# Redesigning a minibinder against a four helix bundle protein

Our target was a four helix bundle protein from Rhodocyclales.

Target sequence: MRKKSSRSPRLVAKLLPPMQHCRLVIGPRIHLDLLLAGSFDFAYVCSVAGLLNVAGSAAYHKGHREVQAEIHKGQYVVLRLIENARGPDETEALVIRDALNVADRWLVAQDTLILAKAINSCERESAYLKQVLSPRLSNS

Starting minibinder sequence: MTKEEKLKQERKKILKAAKEVIKEIEEEVEKVKDEKEKERLEEEIYFLRFGLLLVLQEHQEELEKVKKKKEKKKKK

Predicted structure:
Amino acid sequence: MRKKSSRSPRLVAKLLPPMQHCRLVIGPRIHLDLLLAGSFDFAYVCSVAGLLNVAGSAAYHKGHREVQAEIHKGQYVVLRLIENARGPDETEALVIRDALNVADRWLVAQDTLILAKAINSCERESAYLKQVLSPRLSNS
Amino acid sequence: MTKEEKLKQERKKILKAAKEVIKEIEEEVEKVKDEKEKERLEEEIYFLRFGLLLVLQEHQEELEKVKKKKEKKKKK
């Protein structure tokens, strides 16, 4: 029976240094603040959605249901903003910010391989939606 | 109609189509009494919402590429 090395989690954490993590996470928060201040842009909303989507997919595939559910609360609000082409109110921004905090905290504990797997999974999920919607979209 | 306008119109069509599908499943959830079937339908809604966000993100990236090409042509 092979012992699992405790060094693997530490080595992965070294590959995701805190400074690079802060830069990757700070962007979506800046974009959320711009949206709240009335500077609406779909690119800002998609920036916020992007982090939540990757983290949500990773949490789902690792079976971290509480993390997945918390991130989904933010994803749902973001989807509502997209549907209505508007920025959030303060309550909506708080929900999104909480989801970003969960995603940030959780992702720093994950290795880079889970990030790659999450991106591949996202491609499958987007393809599934396209398949589901195809009959309705081809009638245009 | 410009490429930008076509992409924005397509985004509206994607949103409308996805919203209709999700609403149909949400209405079915209200009718179902079996807890396991209710959970299955709620999971389906989750994946459709997730897929929608991803498709909209991909679509926005395409729109930004079109905007960048247009800006480069103006600068020559």
């Amino acid at each position: 029976m092979r012992k699992k090395s405790s060094r693997s989690p530490r080595l992965v954490a070294k590959l995701l240094p805190p400074m690079q993590h802060c830069r990757l996470v700070i962007g979506p928060r800046i974009h959320l603040d711009l949206l709240l201040a009335g500077s609406f842009d779909f690119a800002y909303v998609c920036s916020v959605a992007g982090l939540l989507n990757v983290a949500g997919s990773a949490a789902y595939h690792k079976g971290h249901r509480e993390v997945q559910a918390e991130i989904h609360k933010g994803q749902y609000v973001v989807l509502r903003l997209i549907e209505n082409a508007r920025g959030p109110d303060e309550t909506e921004a708080l929900v999104i910010r909480d989801a970003l905090n969960v995603a940030d905290r959780w992702l720093v504990a994950q290795d880079t391989l889970i990030l790659a797997k999450a991106i591949n999974s996202c491609e499958r999920e987007s393809a599934y939606l396209k398949q589901v919607l195809s009959p309705r979209l081809s009638n245009s | 109609m410009t490429k930008e306008e076509k992409l924005k119109q397509e985004r509206k069509k994607i949103l409308k189509a996805a919203k209709e599908v999700i609403k149909e499943i949400e209405e079915e959830v209200e009718k179902v009494k079996d807890e396991k079937e209710k959970e299955r339908l709620e999971e389906e809604i989750y994946f459709l919402r997730f897929g929608l966000l991803l498709v909209l993100q991909e679509h926005q990236e395409e729109l930004e590429k079109v905007k960048k090409k247009k800006e480069k042509k103006k600068k020559k």

Every structure and outcome here is a computational prediction, and none has been tested by experiment.

## V55A

For the V55A variant, the predicted binding affinity held steady. Val55, on the binder's second helix, had rested against the target's Ser126, Leu129 and Lys130, and the smaller alanine only grazed them. Meanwhile, the binder's Val21 picked up a contact with the target's Leu133. Either that made up the difference, or the valine at 55 had contributed little. The starting design remained our template, the best design so far and the basis for the next change.

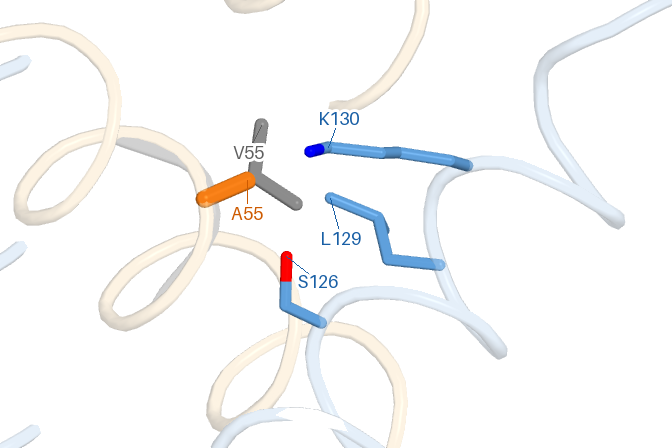
V55A beside the target's Ser126, Leu129 and Lys130, with the old side chain in gray, the new one in orange and target residues in blue. These views use one predicted model apiece and draw its polar contacts as dashes; the text follows the consensus of the predictions, so the two can differ.

## E43Y

Against the target, the E43Y variant was predicted to perform worse than the template. Glu43, also on the second helix, had made only glancing contact with the target's Tyr60. The new tyrosine could not be placed with any certainty, so we had no reliable contacts to explain the decline. We kept the glutamate.

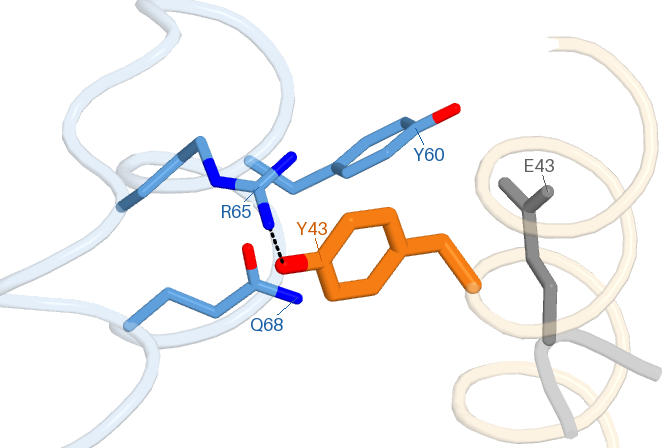
E43Y with the target's Tyr60, Arg65 and Gln68.

## K13M

With K13M, the modelled complex seemed just as tightly bound. On the binder's first helix, Lys13 had brushed the target's Leu137 and Ser140. Methionine settled more fully against Leu137, as you might expect of a flexible, nonpolar side chain next to a leucine. Yet the added contact brought no clear benefit, and the template stayed as it was.

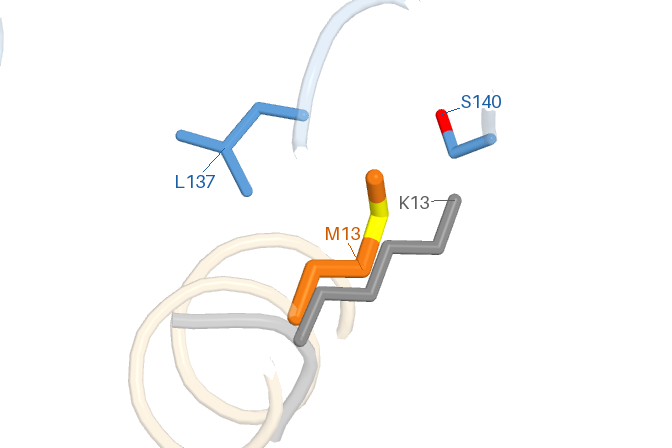
K13M with the target's Leu137 and Ser140.

## E64A

For the E64A variant, the computed affinity was essentially unchanged. Glu64, farther along the binder's second helix, had only skimmed the target's Ala43, and alanine made no lasting contact at all. The glutamate's length and charge apparently mattered little at this fringe of the interface. We did not carry the change forward.

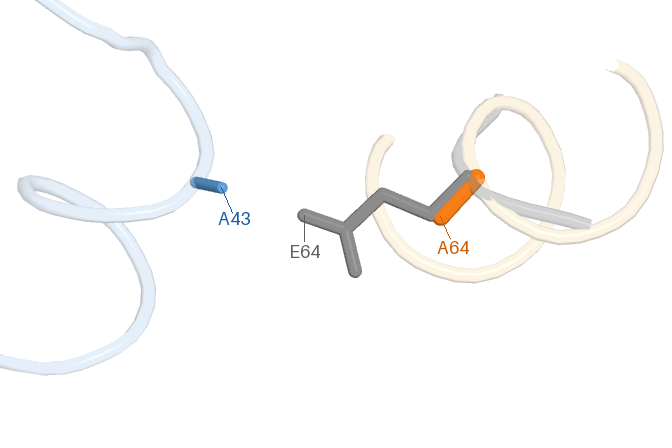
E64A with the target's Ala43.

## L53Y

The L53Y candidate was predicted to do worse against the target than the template. The binder's Leu53, in the middle of the second helix, had nestled against the target's Gln75 and Leu79. Tyrosine held on to Leu79 but lost Gln75. A long, flat ring tipped with a hydroxyl probably fitted this space less well than a compact, branched side chain. Leucine stayed.

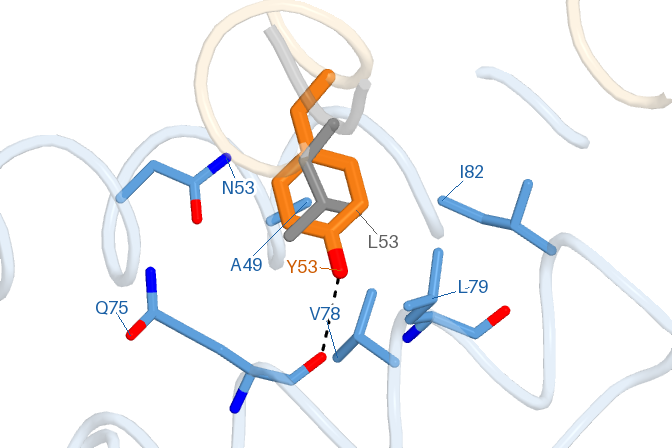
L53Y among the target's Ala49, Asn53, Gln75, Val78, Leu79 and Ile82.

## Q57T

With Q57T, the predicted complex appeared about as tightly bound as before. One helical turn along, the binder's Gln57 had formed a hydrogen bond with the target's Asn53. The shorter threonine gave up that bond and lay only loosely near the target's Cys46, Ala49 and Asn53. So the bond looked dispensable, at least with a small residue in its place. The template kept its glutamine.

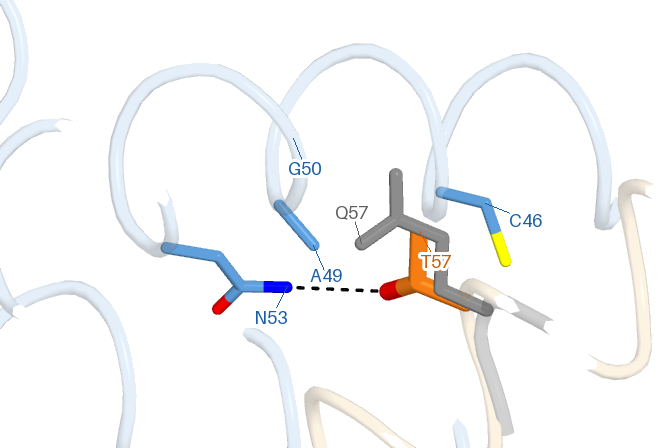
Q57T with the target's Cys46, Ala49, Gly50 and Asn53.

## F47K

For the F47K variant, the predicted affinity improved. Phe47, on the binder's second helix, had leaned on the target's Tyr60 and Glu125, whereas lysine made only light contact with the target's Tyr60 and Tyr128. But look at its neighbors: the binder's Tyr46 now met the target's Tyr60, and the binder's Leu48 reached the target's Leu129.

Removing a rigid ring may have let those neighbors settle in. A positive charge might also suit the surroundings of Glu125, although no salt bridge appeared. This candidate became the template.

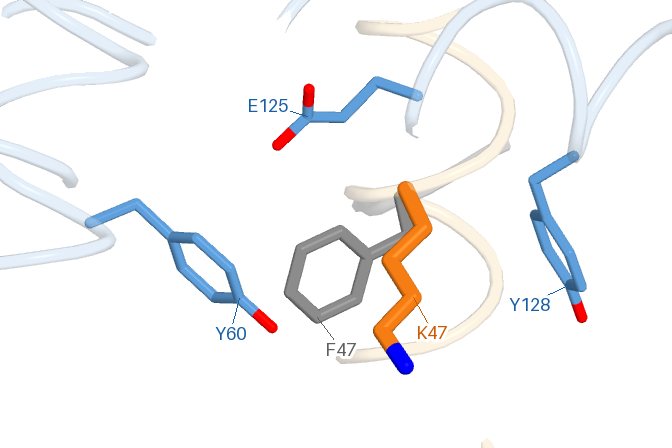
F47K with the target's Tyr60, Glu125 and Tyr128.

## L54T

Against the target, the L54T variant was predicted to perform on par with the new template. Leu54, on the second helix, had sat against the target's Asn53, Cys122 and Ser126. Threonine preserved the contacts with Cys122 and Ser126 and formed a hydrogen bond to Asn53, as did the backbone of the binder's Phe50. In this partly polar patch, hydrogen bonding seems to have been an even trade for nonpolar bulk. We stayed with leucine.

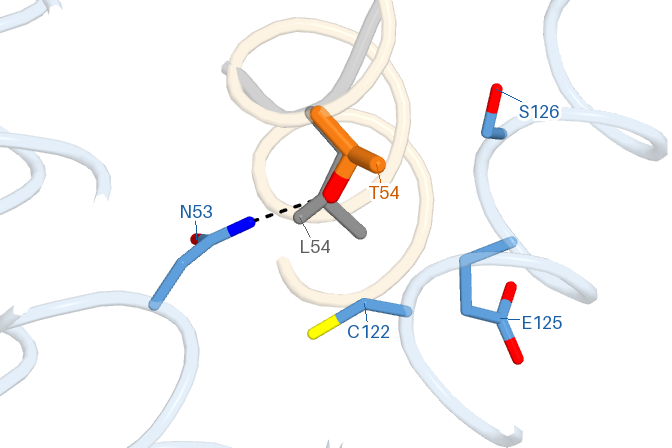
L54T with the target's Asn53, Cys122, Glu125 and Ser126.

## Y46V

With Y46V, the modelled complex seemed more tightly bound. Tyr46, on the binder's second helix, had spread across the target's Tyr60, Gln68 and His72. Valine retained only His72, and the binder's Glu43 also lost a hydrogen bond to the target's Tyr60.

Those losses cannot by themselves explain a gain. One possibility is that the large ring had crowded this end of the interface, and that valine let the helix sit more comfortably. The template now carried Y46V/F47K.

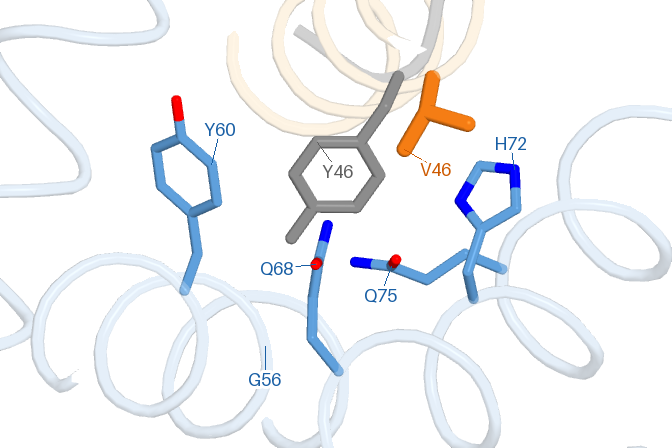
Y46V with the target's Gly56, Tyr60, Gln68, His72 and Gln75.

## Q57Y

For the Q57Y variant, the computed affinity declined. The binder's Gln57 gave up its hydrogen bond to the target's Asn53, and the tyrosine pressed against the target's Cys46 and Gly50. Elsewhere, the binder's Arg49 lost a hydrogen bond to the target's His72.

Recall that threonine had also dropped the Asn53 bond, without a predicted penalty. The likelier problem was therefore size, since a glycine leaves the target's backbone exposed, with no side chain to move aside for a ring. We kept glutamine.

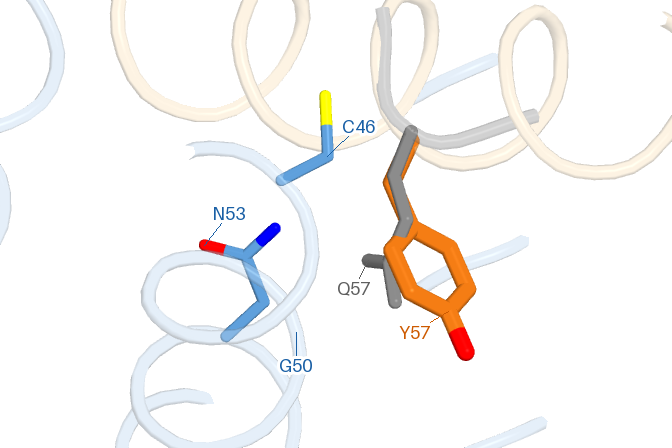
Q57Y with the target's Cys46, Gly50 and Asn53.

## E58N

The E58N candidate was predicted to fall short of the template. Glu58, on the binder's second helix, had made a hydrogen bond to the target's Ser126 and a salt bridge to its Lys130. Asparagine, shorter and uncharged, kept neither and just brushed Ser126. This position appeared to need reach, negative charge or both, and the glutamate remained.

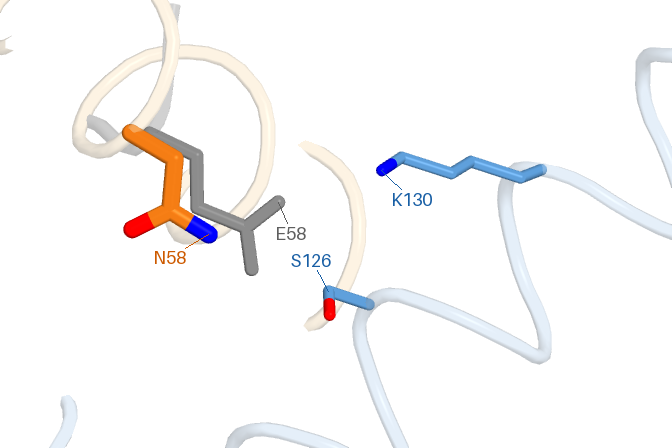
E58N with the target's Ser126 and Lys130.

## K13E

With K13E, the complex looked no tighter or looser in the prediction. On the binder's first helix, glutamate grazed the target's Leu137 just as lysine had. The binder's Ala17 gained a contact with Leu137, while its Arg49 lost the hydrogen bond to the target's His72. Positive, nonpolar and negative side chains had now fared alike at position 13, suggesting that it had little influence. The template was unchanged.

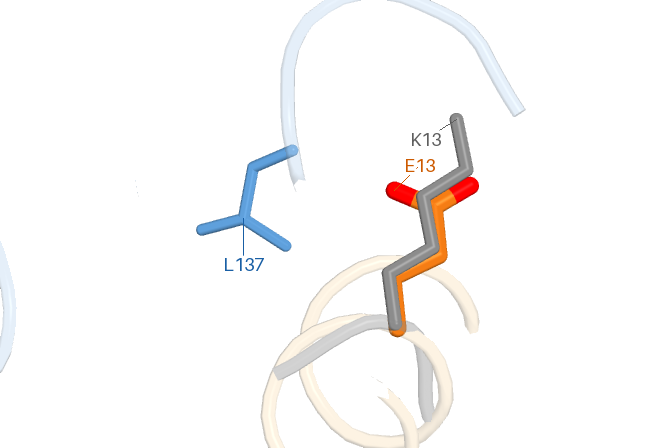
K13E with the target's Leu137.

## R11E

For the R11E variant, the predicted affinity fell. Arg11 had reached from the binder's first helix to lie against the target's Phe42, while glutamate found no stable partner on the target. Arginine's long chain and flat, positive tip suit an aromatic ring, and a shorter, negative side chain is a poor substitute. That lost contact plausibly explains the decline, and we retained arginine.

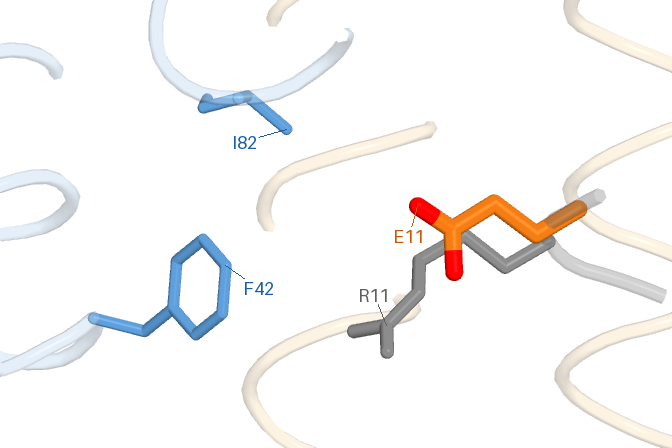
R11E with the target's Phe42 and Ile82.

## K65E

Against the target, the K65E variant was expected to perform about as well as the template. Neither lysine nor glutamate at this position on the binder's second helix made any persistent contact with the target. Here the charge reversal presumably had little to disturb. We left the lysine in place.

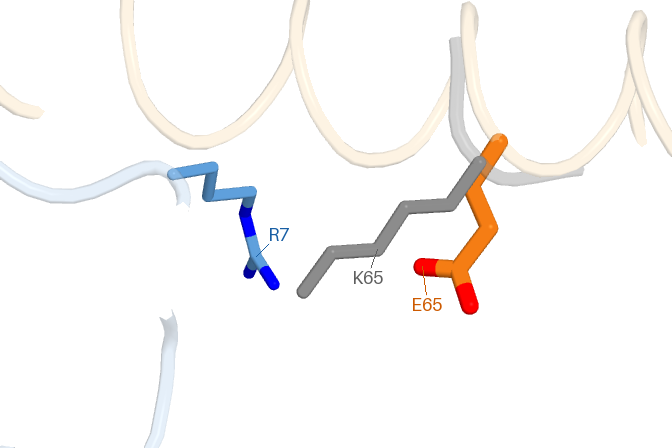
K65E with the target's Arg7.

## E58K

With E58K, the modelled complex seemed far more loosely bound. The binder's new lysine still formed a hydrogen bond with the target's Ser126, and it even found a salt bridge to the target's Glu123. But the bridge to the target's Lys130 was gone, as was the bond between the binder's Arg49 and the target's His72.

That Arg49 bond had also vanished harmlessly in K13E, so charge offers the better explanation. Removing the negative charge with asparagine had hurt, and placing a positive one near Lys130 hurt much more. Glu58 stayed.

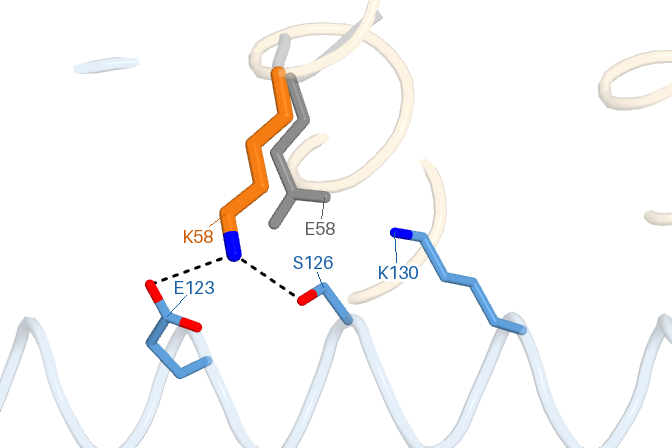
E58K with the target's Glu123, Ser126 and Lys130.

## F50L

For the F50L variant, the computed affinity rose. In the template, Phe50 on the binder's second helix had touched the target's Gln75 and Glu125. Leucine kept Glu125 and exchanged Gln75 for the target's Asn53 and Ser57, while the binder's Lys47 came to rest against Glu125 as well. A smaller, more adaptable nonpolar side chain may have fitted better between these target helices. We adopted the change, making the template Y46V/F47K/F50L.

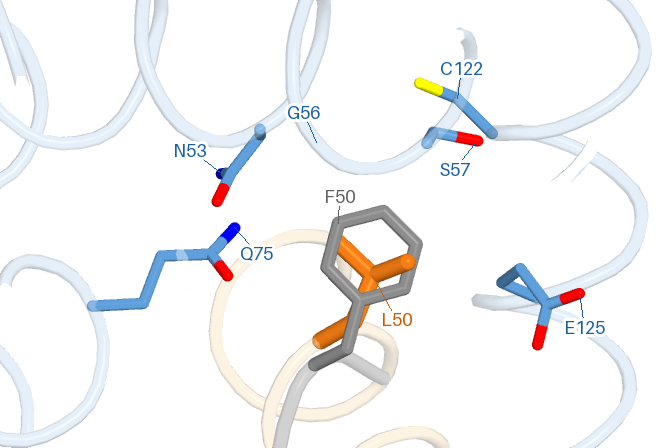
F50L among the target's Asn53, Gly56, Ser57, Gln75, Cys122 and Glu125.

## L56F

The L56F candidate was predicted to match the template. Leu56, on the binder's second helix, had lain against the target's Phe42 and Ile82, and phenylalanine met the same partners. The binder's Leu15, however, lost its own contact with Ile82. This hydrophobic patch evidently accepted a ring, but the extra bulk may simply have displaced a neighbor. We kept leucine.

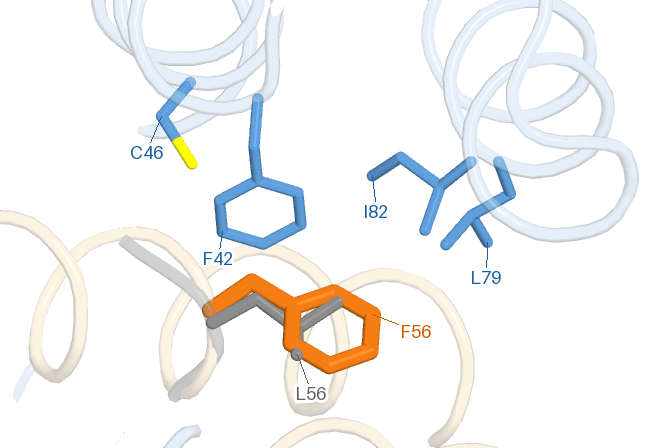
L56F with the target's Phe42, Cys46, Leu79 and Ile82.

## L53A

With L53A, the predicted complex appeared more loosely bound. The binder's Leu53 had been in contact with the target's Gln75 and Leu79, and alanine offered only a backbone hydrogen bond to the target's Asn53.

The effects spread. The binder's Lys19 gained a salt bridge to the target's Glu83, and its Val46 and Leu50 met the target's Tyr60. However, the binder's Leu15, Val46 and Lys47 lost their respective contacts with the target's Ile82, His72 and Glu125. With tyrosine and alanine both unfavorable, position 53 seemed to call for something of leucine's size and shape, so it stayed.

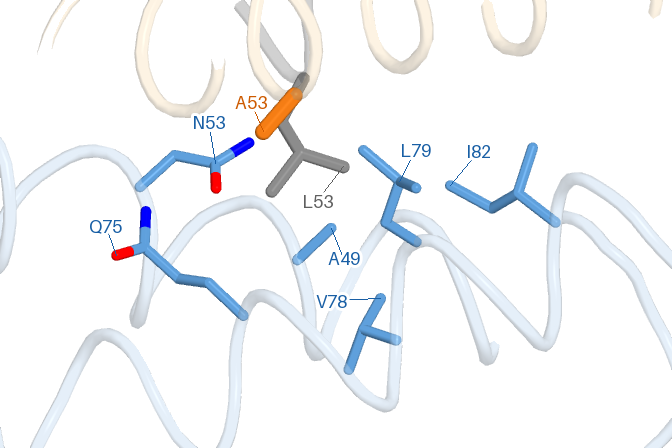
L53A among the target's Ala49, Asn53, Gln75, Val78, Leu79 and Ile82.

## L48I

For the L48I variant, the predicted affinity declined. Leu48, on the binder's second helix, had fitted against the target's Tyr128, Leu129 and Val132, but isoleucine reached only Leu129. The binder's Glu43 also lost a salt bridge to the target's Arg65, and its Lys47 and Leu56 came away from the target's Glu125 and Phe42, respectively.

Isoleucine has the same atoms as leucine but branches closer to the backbone, so shape was the likely cause. The template kept its leucine.

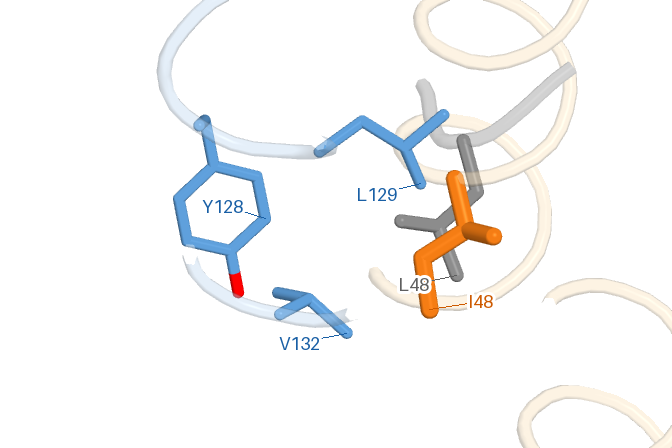
L48I with the target's Tyr128, Leu129 and Val132.

## Y46V/F47K/F50L

The best design overall was Y46V/F47K/F50L. It was predicted to bind far better than the starting design, and its interface was modelled with confidence.

Final sequence: MTKEEKLKQERKKILKAAKEVIKEIEEEVEKVKDEKEKERLEEEIVKLRLGLLLVLQEHQEELEKVKKKKEKKKKK

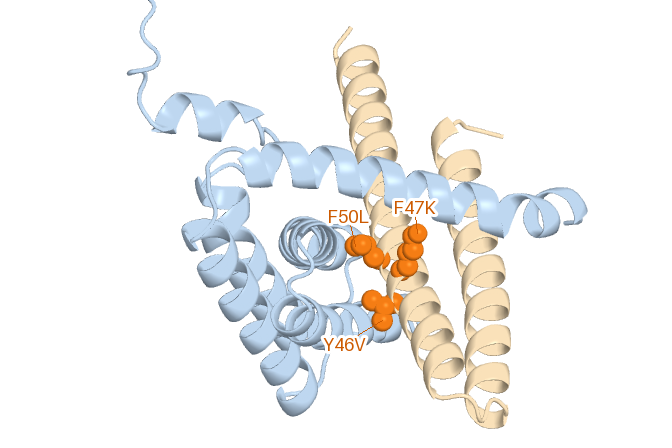
The whole final complex, with the target in pale blue, the binder in pale orange and the side chains that differ from the start as orange spheres.

So what did this target want from a binder? Along the second helix, the predictions favored well-fitted side chains of moderate size. Each improvement replaced an aromatic residue on the binder: valine at 46 against the target's His72, lysine at 47 beside its Glu125 and Tyr128, and leucine at 50 against its Asn53, Ser57 and Glu125. They also favored keeping the binder's Leu48 against the target's Tyr128, Leu129 and Val132, and its Leu53 against the target's Gln75 and Leu79.

Charged residues mattered at particular spots. The predictions favored a negative side chain at binder position 58, facing the target's Ser126 and Lys130, and arginine at 11, against the target's Phe42. The binder's Glu20 and Glu24 formed salt bridges with the target's Arg136, and its Arg49 and Leu52 lay against the target's Leu79, but these residues were never varied. Binder positions 13, 54, 55, 56, 64 and 65 tolerated the changes tried, and 57 accepted threonine.

Finally, the predictions argued against tyrosine at binder positions 43, 53 and 57, against shrinking Leu53 or moving the branch of Leu48, and against glutamate at 11. They disfavored removing the charge at 58 and, most strongly, making it positive beside the target's Lys130.